Substitutions in a minibinder against endoribonuclease YbeY

The target is endoribonuclease YbeY from a Gammaproteobacteria bacterium.

Target sequence: MTNKNTQITITGDLEGLLFSETDAQLLIDVLSELDQDLRDKIIGKSLNIAFMSSESIHELNTNFLNNDKPTNVLSFPATKEDNAEGILGDVAICPKIIKEESTLQNKLERDHLFHLIVHSLLHLAGFDHKENVEADLMESLEIRALKKIGIANPY

Starting binder, 88 residues: MEEEEEEIDKEIEENIEKFGKNMSPEIKEEARKAYKELKENGAKGFFKAFLEYLSKPKTLKEEVDFAILFILIRRIMGKNKRRIYSSQ

Modelled complex:
Amino acid sequence: MTNKNTQITITGDLEGLLFSETDAQLLIDVLSELDQDLRDKIIGKSLNIAFMSSESIHELNTNFLNNDKPTNVLSFPATKEDNAEGILGDVAICPKIIKEESTLQNKLERDHLFHLIVHSLLHLAGFDHKENVEADLMESLEIRALKKIGIANPY
Amino acid sequence: MEEEEEEIDKEIEENIEKFGKNMSPEIKEEARKAYKELKENGAKGFFKAFLEYLSKPKTLKEEVDFAILFILIRRIMGKNKRRIYSSQ
Repeated sequence: MTNKNTQITITGDLEGLLFSETDAQLLIDVLSELDQDLRDKIIGKSLNIAFMSSESIHELNTNFLNNDKPTNVLSFPATKEDNAEGILGDVAICPKIIKEESTLQNKLERDHLFHLIVHSLLHLAGFDHKENVEADLMESLEIRALKKIGIANPY
Repeated sequence: MEEEEEEIDKEIEENIEKFGKNMSPEIKEEARKAYKELKENGAKGFFKAFLEYLSKPKTLKEEVDFAILFILIRRIMGKNKRRIYSSQ
């Protein structure tokens, strides 16, 4: 094949969650089909996904986002300049919290994880949800992407 | 400028030591090597250094530790580029 896929690295202990580079590429491809501008920001770029403990993600959240608590996922988009050079960014994920949330919300762990990765990819592409219009657009893209792979509307 | 680059170098080193408090000296040194690649060869060189490290035998702890420092370095570099521009 002459076309390049995203260079995806997955590191850390998934603690029983099932997620592979193939899954990440599927989510990127599905999102890329929804919108050309989105495709231009995410397809064929380098992505790092790091699974880590709640303590580790807490320290990252505190240091970079001034939130003194653990969280399920953090998205670290590359700068616009680095994105243009083929770098999408980094995602930090806490599998413990994902499992806890899946149980509390009565969701399959796969479905919850896939939703959070799609959410993260949109952040890496420059989407935000600070304003209602942006939040509505982001949620719409998430719902549409997840539907393409058989996952129910998470909202 | 050169003075701002030296300040960024210092911030990177301080954060490697802060976040790396419970990491092996070898992991911290791999992070410093990757930072050098970032400065010399840009974001693509930095990611290539990450991939090269991941190809080596290592424990899961070492892998996660390096990934944390990798994210740290990339974020500090992005933050400082924006801060330098915004403060002017």

All structures and binding effects here are inferred by computation, not observed in experiments.

The first candidate puts lysine in place of the binder's Leu60 and serine in place of Ile68, which rest on the target's Asp13 and Met52, respectively. Predicted binding deteriorates sharply versus the starting design. No reliable bound arrangement emerges. A small, polar serine may cover methionine poorly, though either substitution could be responsible.

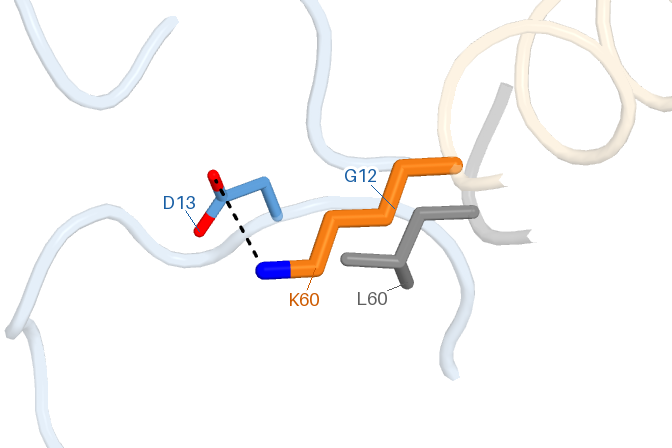
Lysine in place of Leu60 near Gly12 and Asp13, with old side chains gray, new ones orange and target residues blue in the close-ups. Dashes in these pictures mark polar contacts in a single prediction; the text goes by what most predictions agree on, which may be fewer bonds.

Next come tyrosine in place of Glu63 and leucine in place of Arg75. The glutamate lies against the target's Thr11 and hydrogen-bonds to its Gly12 backbone, while the arginine rests on target Phe64 and Phe76. Given these substitutions, the model expects greatly diminished binding. It cannot place the binder with confidence, so no contacts explain the loss.

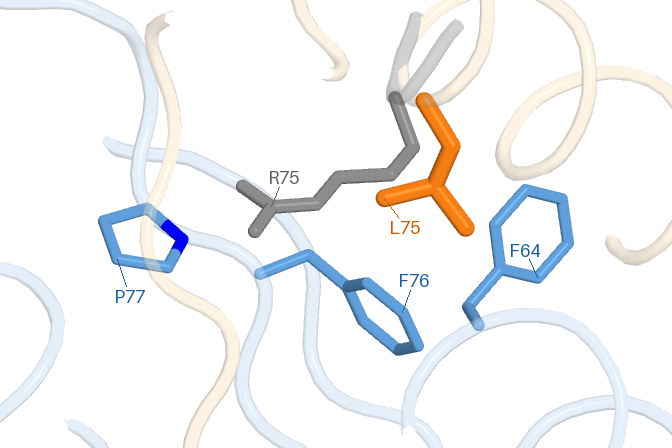
Leucine in place of Arg75, with target Phe64, Phe76 and Pro77.

Leucine goes in place of Phe19, which contacts the target's Glu59 and Asn63, and arginine in place of Ala67, which grazes target Thr11 and Ala50. For this pair, predicted binding is much lower. The docking is uncertain. A long, charged arginine may not fit where alanine sat, but its effect is not isolated.

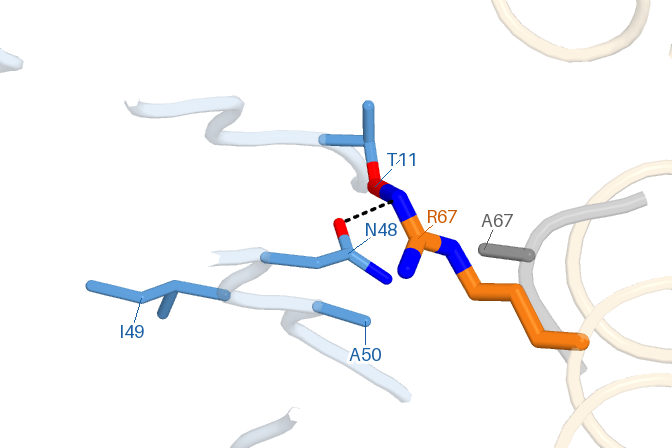
Arginine in place of Ala67, with target Thr11, Asn48 and Ala50.

Another candidate has serine in place of both Phe50 and Glu63. The ring of Phe50 lies on the target's Thr9 and Asn48, and Glu63 meets target Thr11 and Gly12. This binder is predicted to hold the target more loosely. Ser50 has no lasting contact, and Ser63 only brushes its neighbors, losing the hydrogen bond. Although binder Phe19 picks up target Leu60, the serines are probably too short to cover this surface.

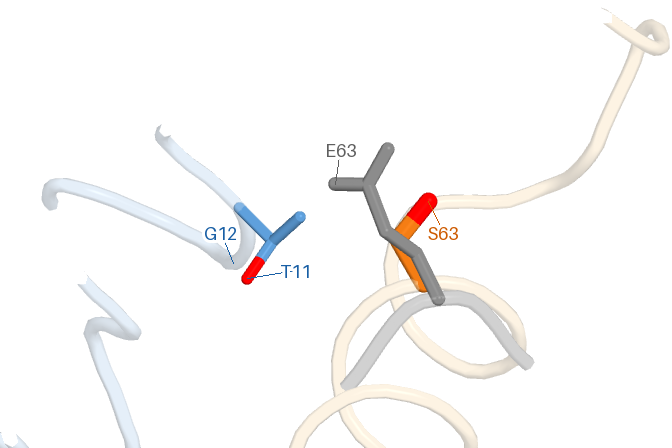
Serine in place of Glu63, with target Thr11 and Gly12.

The next candidate carries leucine in place of Phe19, serine in place of Leu60, histidine in place of Val64 and glutamate in place of Ile68. The old residues touch the target's Glu59 and Asn63, Asp13, Gly12 and Met52, in that order. It is predicted to underperform the best design so far by a wide margin. No dependable complex forms in the model. A charge against Met52 or a bulky ring against Gly12 could each be costly.

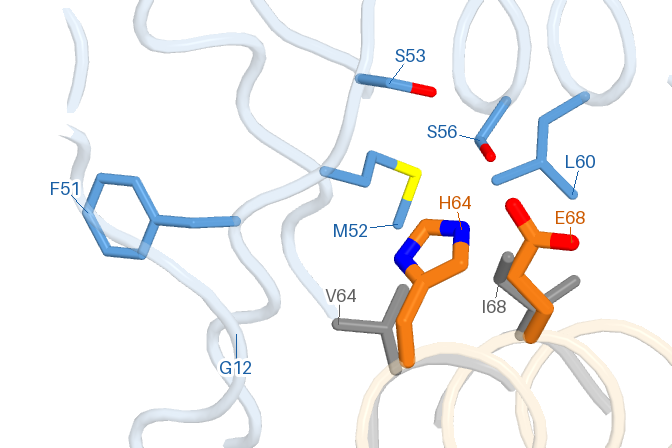
Histidine in place of Val64 and glutamate in place of Ile68, laid onto the earlier design's pose, with target Gly12, Met52 and Ser56.

Tyrosine now goes in place of Phe19, beside the target's Glu59 and Asn63, and alanine in place of Lys44, which hydrogen-bonds to the target's Glu85 backbone. With these, the binder is expected to bind far worse. Its position on the target is unresolved. Alanine has no side-chain donor for that bond, and tyrosine's hydroxyl needs extra room, so both are suspects.

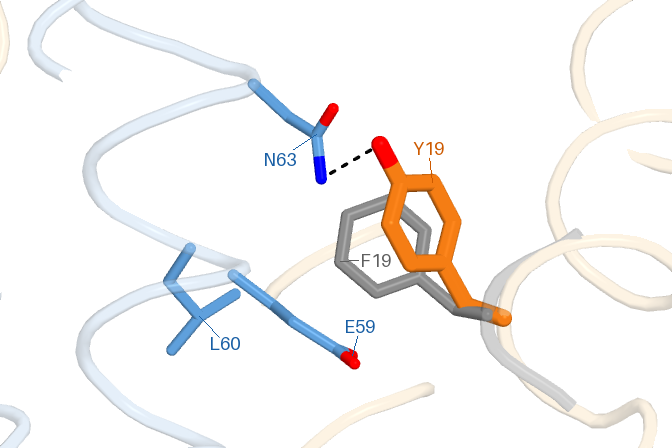
Tyrosine in place of Phe19, with target Glu59, Leu60 and Asn63.

The following candidate has glutamate in place of Lys18, isoleucine in place of Ala43 and lysine in place of Val64. Lys18 skims the target's Asn63, Ala43 sits against target Asp82 and Ile87, and Val64 against target Gly12. Modelled binding deteriorates steeply versus the best design so far. No trustworthy placement is found. Larger side chains at 43 and 64 may crowd closely fitting spots.

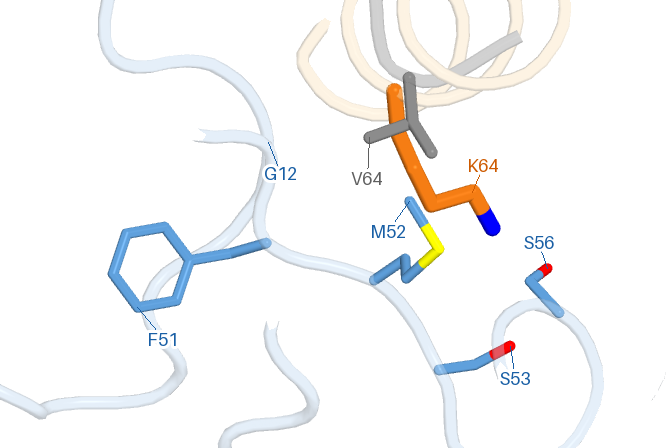
Lysine in place of Val64, with target Gly12, Met52 and Ser56.

Arginine goes in place of Lys44, asparagine in place of Leu51 and leucine in place of Phe70. Lys44 bonds to the target's Glu85 backbone, Leu51 leans on target Gln7, and Phe70 lightly touches target Asn48 and Asp90. Given these substitutions, the model expects diminished binding. Arg44 and Asn51 only graze their partners, and Leu70 keeps no stable contact. The binder shifts, losing the contacts of its Ala43, Leu54 and Arg74 with target Asp82, Thr11 and Asp90, respectively. Several small losses probably add up.

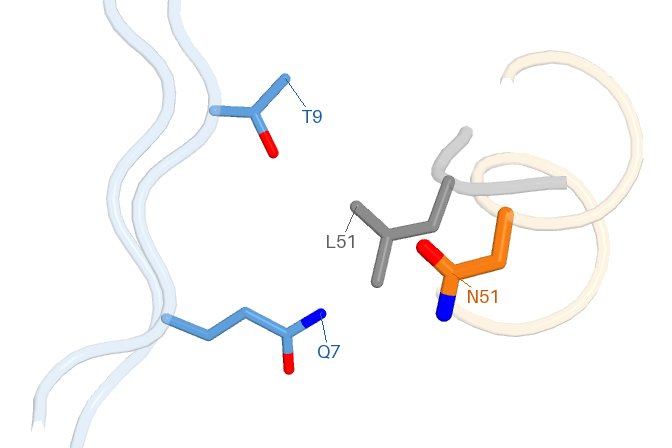
Asparagine in place of Leu51, with target Gln7 and Thr9.

Next are isoleucine in place of Asn15, tryptophan in place of Leu54 and phenylalanine in place of Leu72. Asn15 has no regular partner, Leu54 covers the target's Thr9 and Thr11, and Leu72 meets target Phe64. For this set, predicted binding is far lower. Ile15 stays clear, Trp54 keeps both threonines, and Phe72 adds target Leu60 and Asn63. The binder moves, reaching target Pro77 and Ala78, while its Phe19 loses target Glu59 and its Arg74 stops packing on target Asp90. The larger rings may disturb the fit, though the contacts alone do not explain so large a drop.

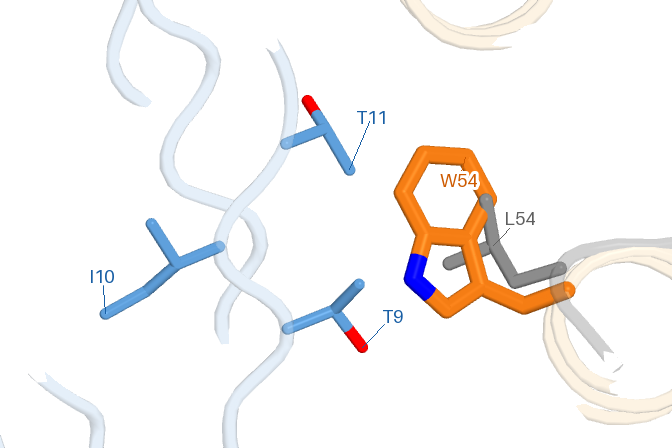
Tryptophan in place of Leu54, with target Thr9, Ile10 and Thr11.

Tyrosine goes in place of Leu54, over the target's Thr9 and Thr11, and threonine in place of Ile71, against target Phe76 and Asp90. This binder is predicted to hold the target much more loosely. The model settles on no convincing arrangement. Threonine offers Phe76 less nonpolar surface, and another aromatic ring at 54 may again be too bulky.

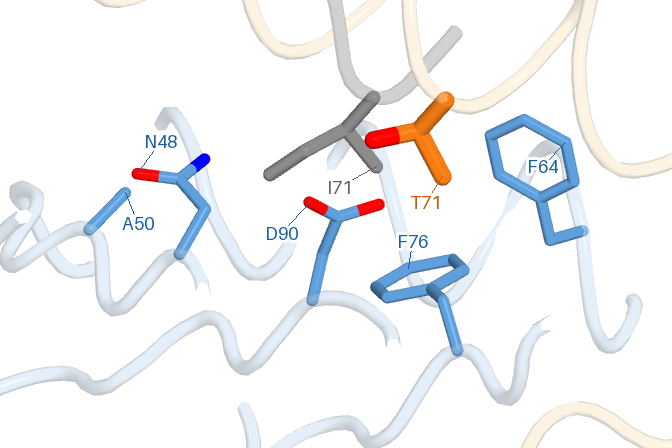
Threonine in place of Ile71, with target Phe64, Phe76 and Asp90.

Glutamine goes in place of both Lys44 and Phe47. The lysine bonds to the target's Glu85 backbone, and the phenylalanine lies across target Gln7, Ser46 and Leu47. The binder carrying this pair outperforms the best design so far in predicted binding, and both substitutions are carried forward. Gln44 keeps the backbone bond, while Gln47 contacts target Ser46 and Ile87 and hydrogen-bonds to Asn48. The binder shifts, and its Arg75 leaves target Phe76. An amide plausibly suits this partly polar patch better than a ring, though neither substitution is tested alone.

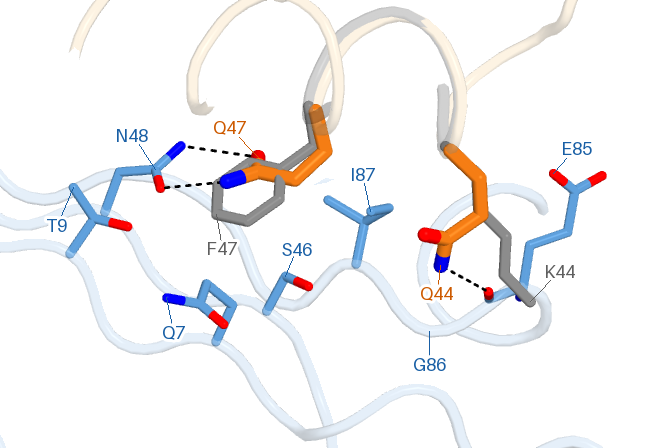
Glutamine in place of Phe47 and Lys44, with target Ser46, Asn48, Glu85 and Ile87.

The next candidate has tyrosine in place of Leu38, glutamine in place of Leu60, lysine in place of Glu63 and proline in place of Ile84. Leu38 and Ile84 lack steady partners, Leu60 touches the target's Gly12 and Asp13, and Glu63 meets target Thr11 and bonds to Gly12. With these, the binder is predicted to bind better, and all four are kept. Tyr38 hydrogen-bonds to target Asp82, Gln60 takes over bonding to the Gly12 backbone, and Lys63 still rests on Thr11. Pro84 makes no consistent contact. The new polar pairings may account for the gain.

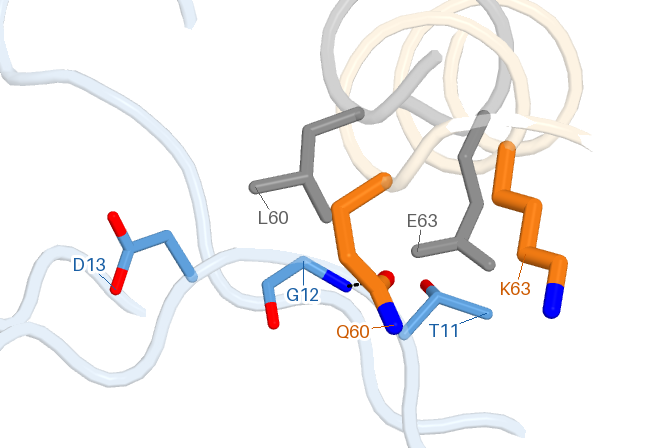
Glutamine in place of Leu60 and lysine in place of Glu63, with target Thr11, Gly12 and Asp13.

Then come tryptophan in place of Phe19, glutamate in place of Gln47, leucine in place of Arg74 and histidine in place of Arg83. Phe19 touches the target's Glu59, Leu60 and Asn63, and Gln47 bonds to target Asn48 beside Ser46 and Ile87. Arg74 forms a salt bridge with target Asp90, while Arg83 has no steady partner. Predicted binding deteriorates greatly versus the best design so far. No credible complex results. Leucine cannot keep the salt bridge, and glutamate brings negative charge to an acidic target, but the causes cannot be separated.

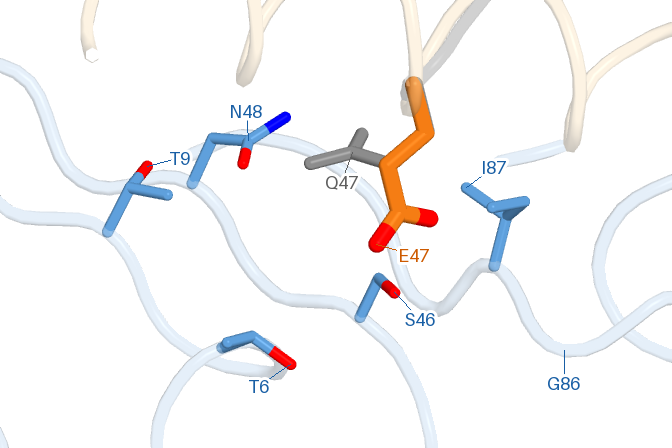
Glutamate in place of Gln47, laid onto the earlier design's pose, with target Ser46, Asn48 and Ile87.

Leucine goes in place of Phe19, alanine in place of Arg75 and threonine in place of Arg82. Phe19 spans the target's Glu59, Leu60 and Asn63, Arg75 rests on target Phe64, and Arg82 brushes target Lys80. Given these substitutions, the model expects improved binding, and all three are retained. Leu19 keeps only Asn63, Ala75 meets both Phe64 and Phe76, and Thr82 settles on target Pro77 and Thr79. The binder's Asn15 gains a hydrogen bond to target Asn63, its Phe70 reaches Asp90 and its Arg74 reaches Gly89, while Lys63 leaves Thr11. Smaller side chains may let the surfaces fit more closely. Leu19 also appeared in two much poorer candidates, so their other substitutions or the earlier background probably mattered.

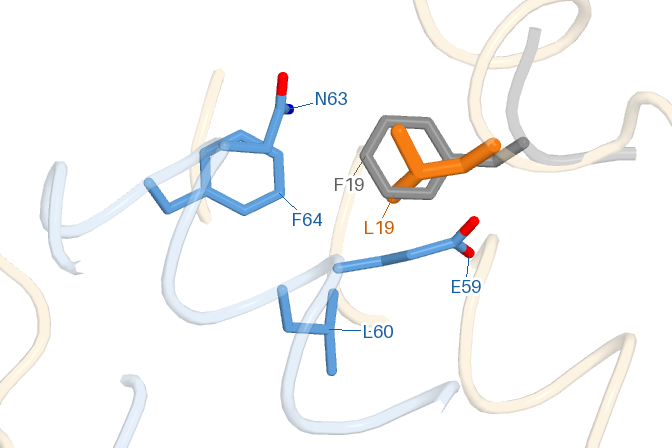
Leucine in place of Phe19, with target Glu59, Leu60, Asn63 and Phe64.

Glycine goes in place of Met1, which has no target partner, and lysine in place of Arg83, which now forms a salt bridge with the target's Asp128. For this pair, predicted binding is about steady, and neither is adopted. Gly1 stays clear of the target. Lys83 preserves the bridge, though close to the like charge of target Lys130, suggesting that either positive side chain can serve.

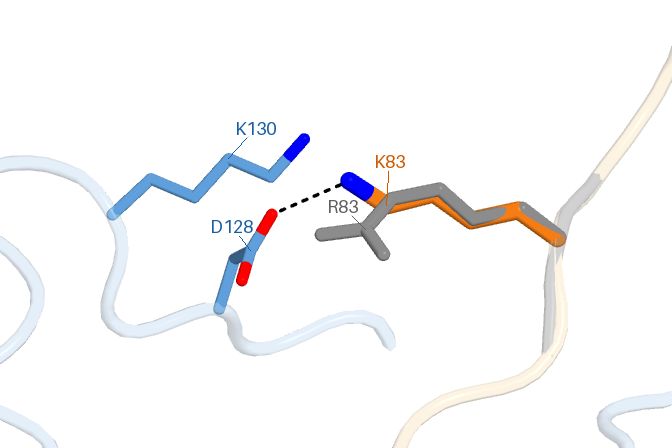
Lysine in place of Arg83, with target Asp128 and Lys130.

Arginine goes in place of Lys10 and alanine in place of Ser55, neither of which engages the target consistently. This binder is predicted to bind much like the best design so far, which stays unchanged. The new residues also lack partners, which probably explains the lack of effect.

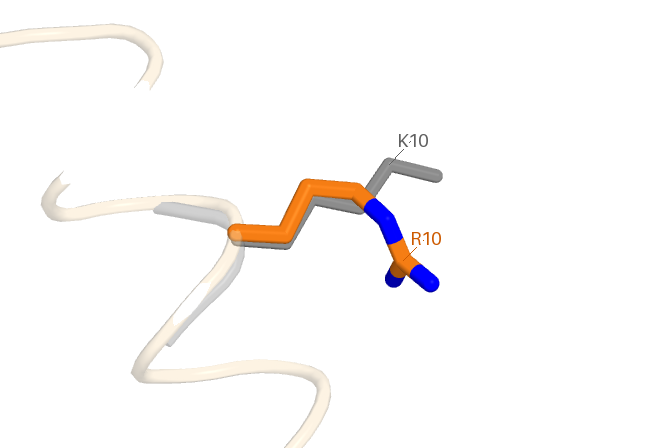
Arginine in place of Lys10, with no target residue close enough to be drawn.

The best design overall carries Leu19, Tyr38, Gln44, Gln47, Gln60, Lys63, Ala75, Thr82 and Pro84. It is predicted to bind far better than the starting design, with a confidently modelled interface.

Final sequence: MEEEEEEIDKEIEENIEKLGKNMSPEIKEEARKAYKEYKENGAQGFQKAFLEYLSKPKTQKEKVDFAILFILIRAIMGKNKTRPYSSQ

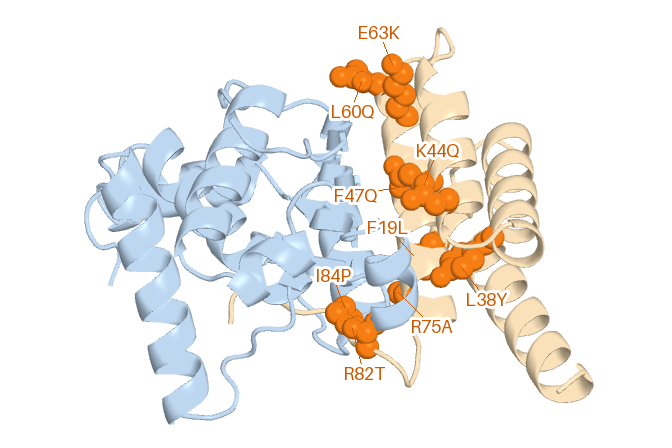
The final complex, with the target pale blue, the binder pale orange and side chains that differ from the start as orange spheres.

The predictions favor a nonpolar core on the binder's fourth helix: Ile68 against target Met52, and Ile71, Leu72, Ala75 and Ile76 around target Phe64 and Phe76, with Val64 against target Gly12. On the third helix, they favor Phe50, Leu51 and Leu54 covering the target strand that bears Gln7, Thr9 and Thr11.

Around this core, they favor matched polar groups. Binder Gln44 bonds to the target's Glu85 backbone, Gln47 to Asn48, Tyr38 to Asp82, and Asn15 and Lys18 to Asn63, while Gln60 rests on Gly12. Positive side chains at binder positions 74 and 83 pair with target Asp90 and Asp128. The binder's tail extends the interface, with Thr82 on target Pro77, Pro84 on Phe64, Leu65 and Phe76, and Tyr85 pairing its backbone with Ser75.

The predictions weigh against bulkier residues at binder positions 19, 43, 54, 64 and 67, polar ones at 50, 51, 68 and 71, and loss of the hydrogen bond at 44 or the charge at 74. Every substitution was tried alongside others, so these position-by-position preferences remain inferences.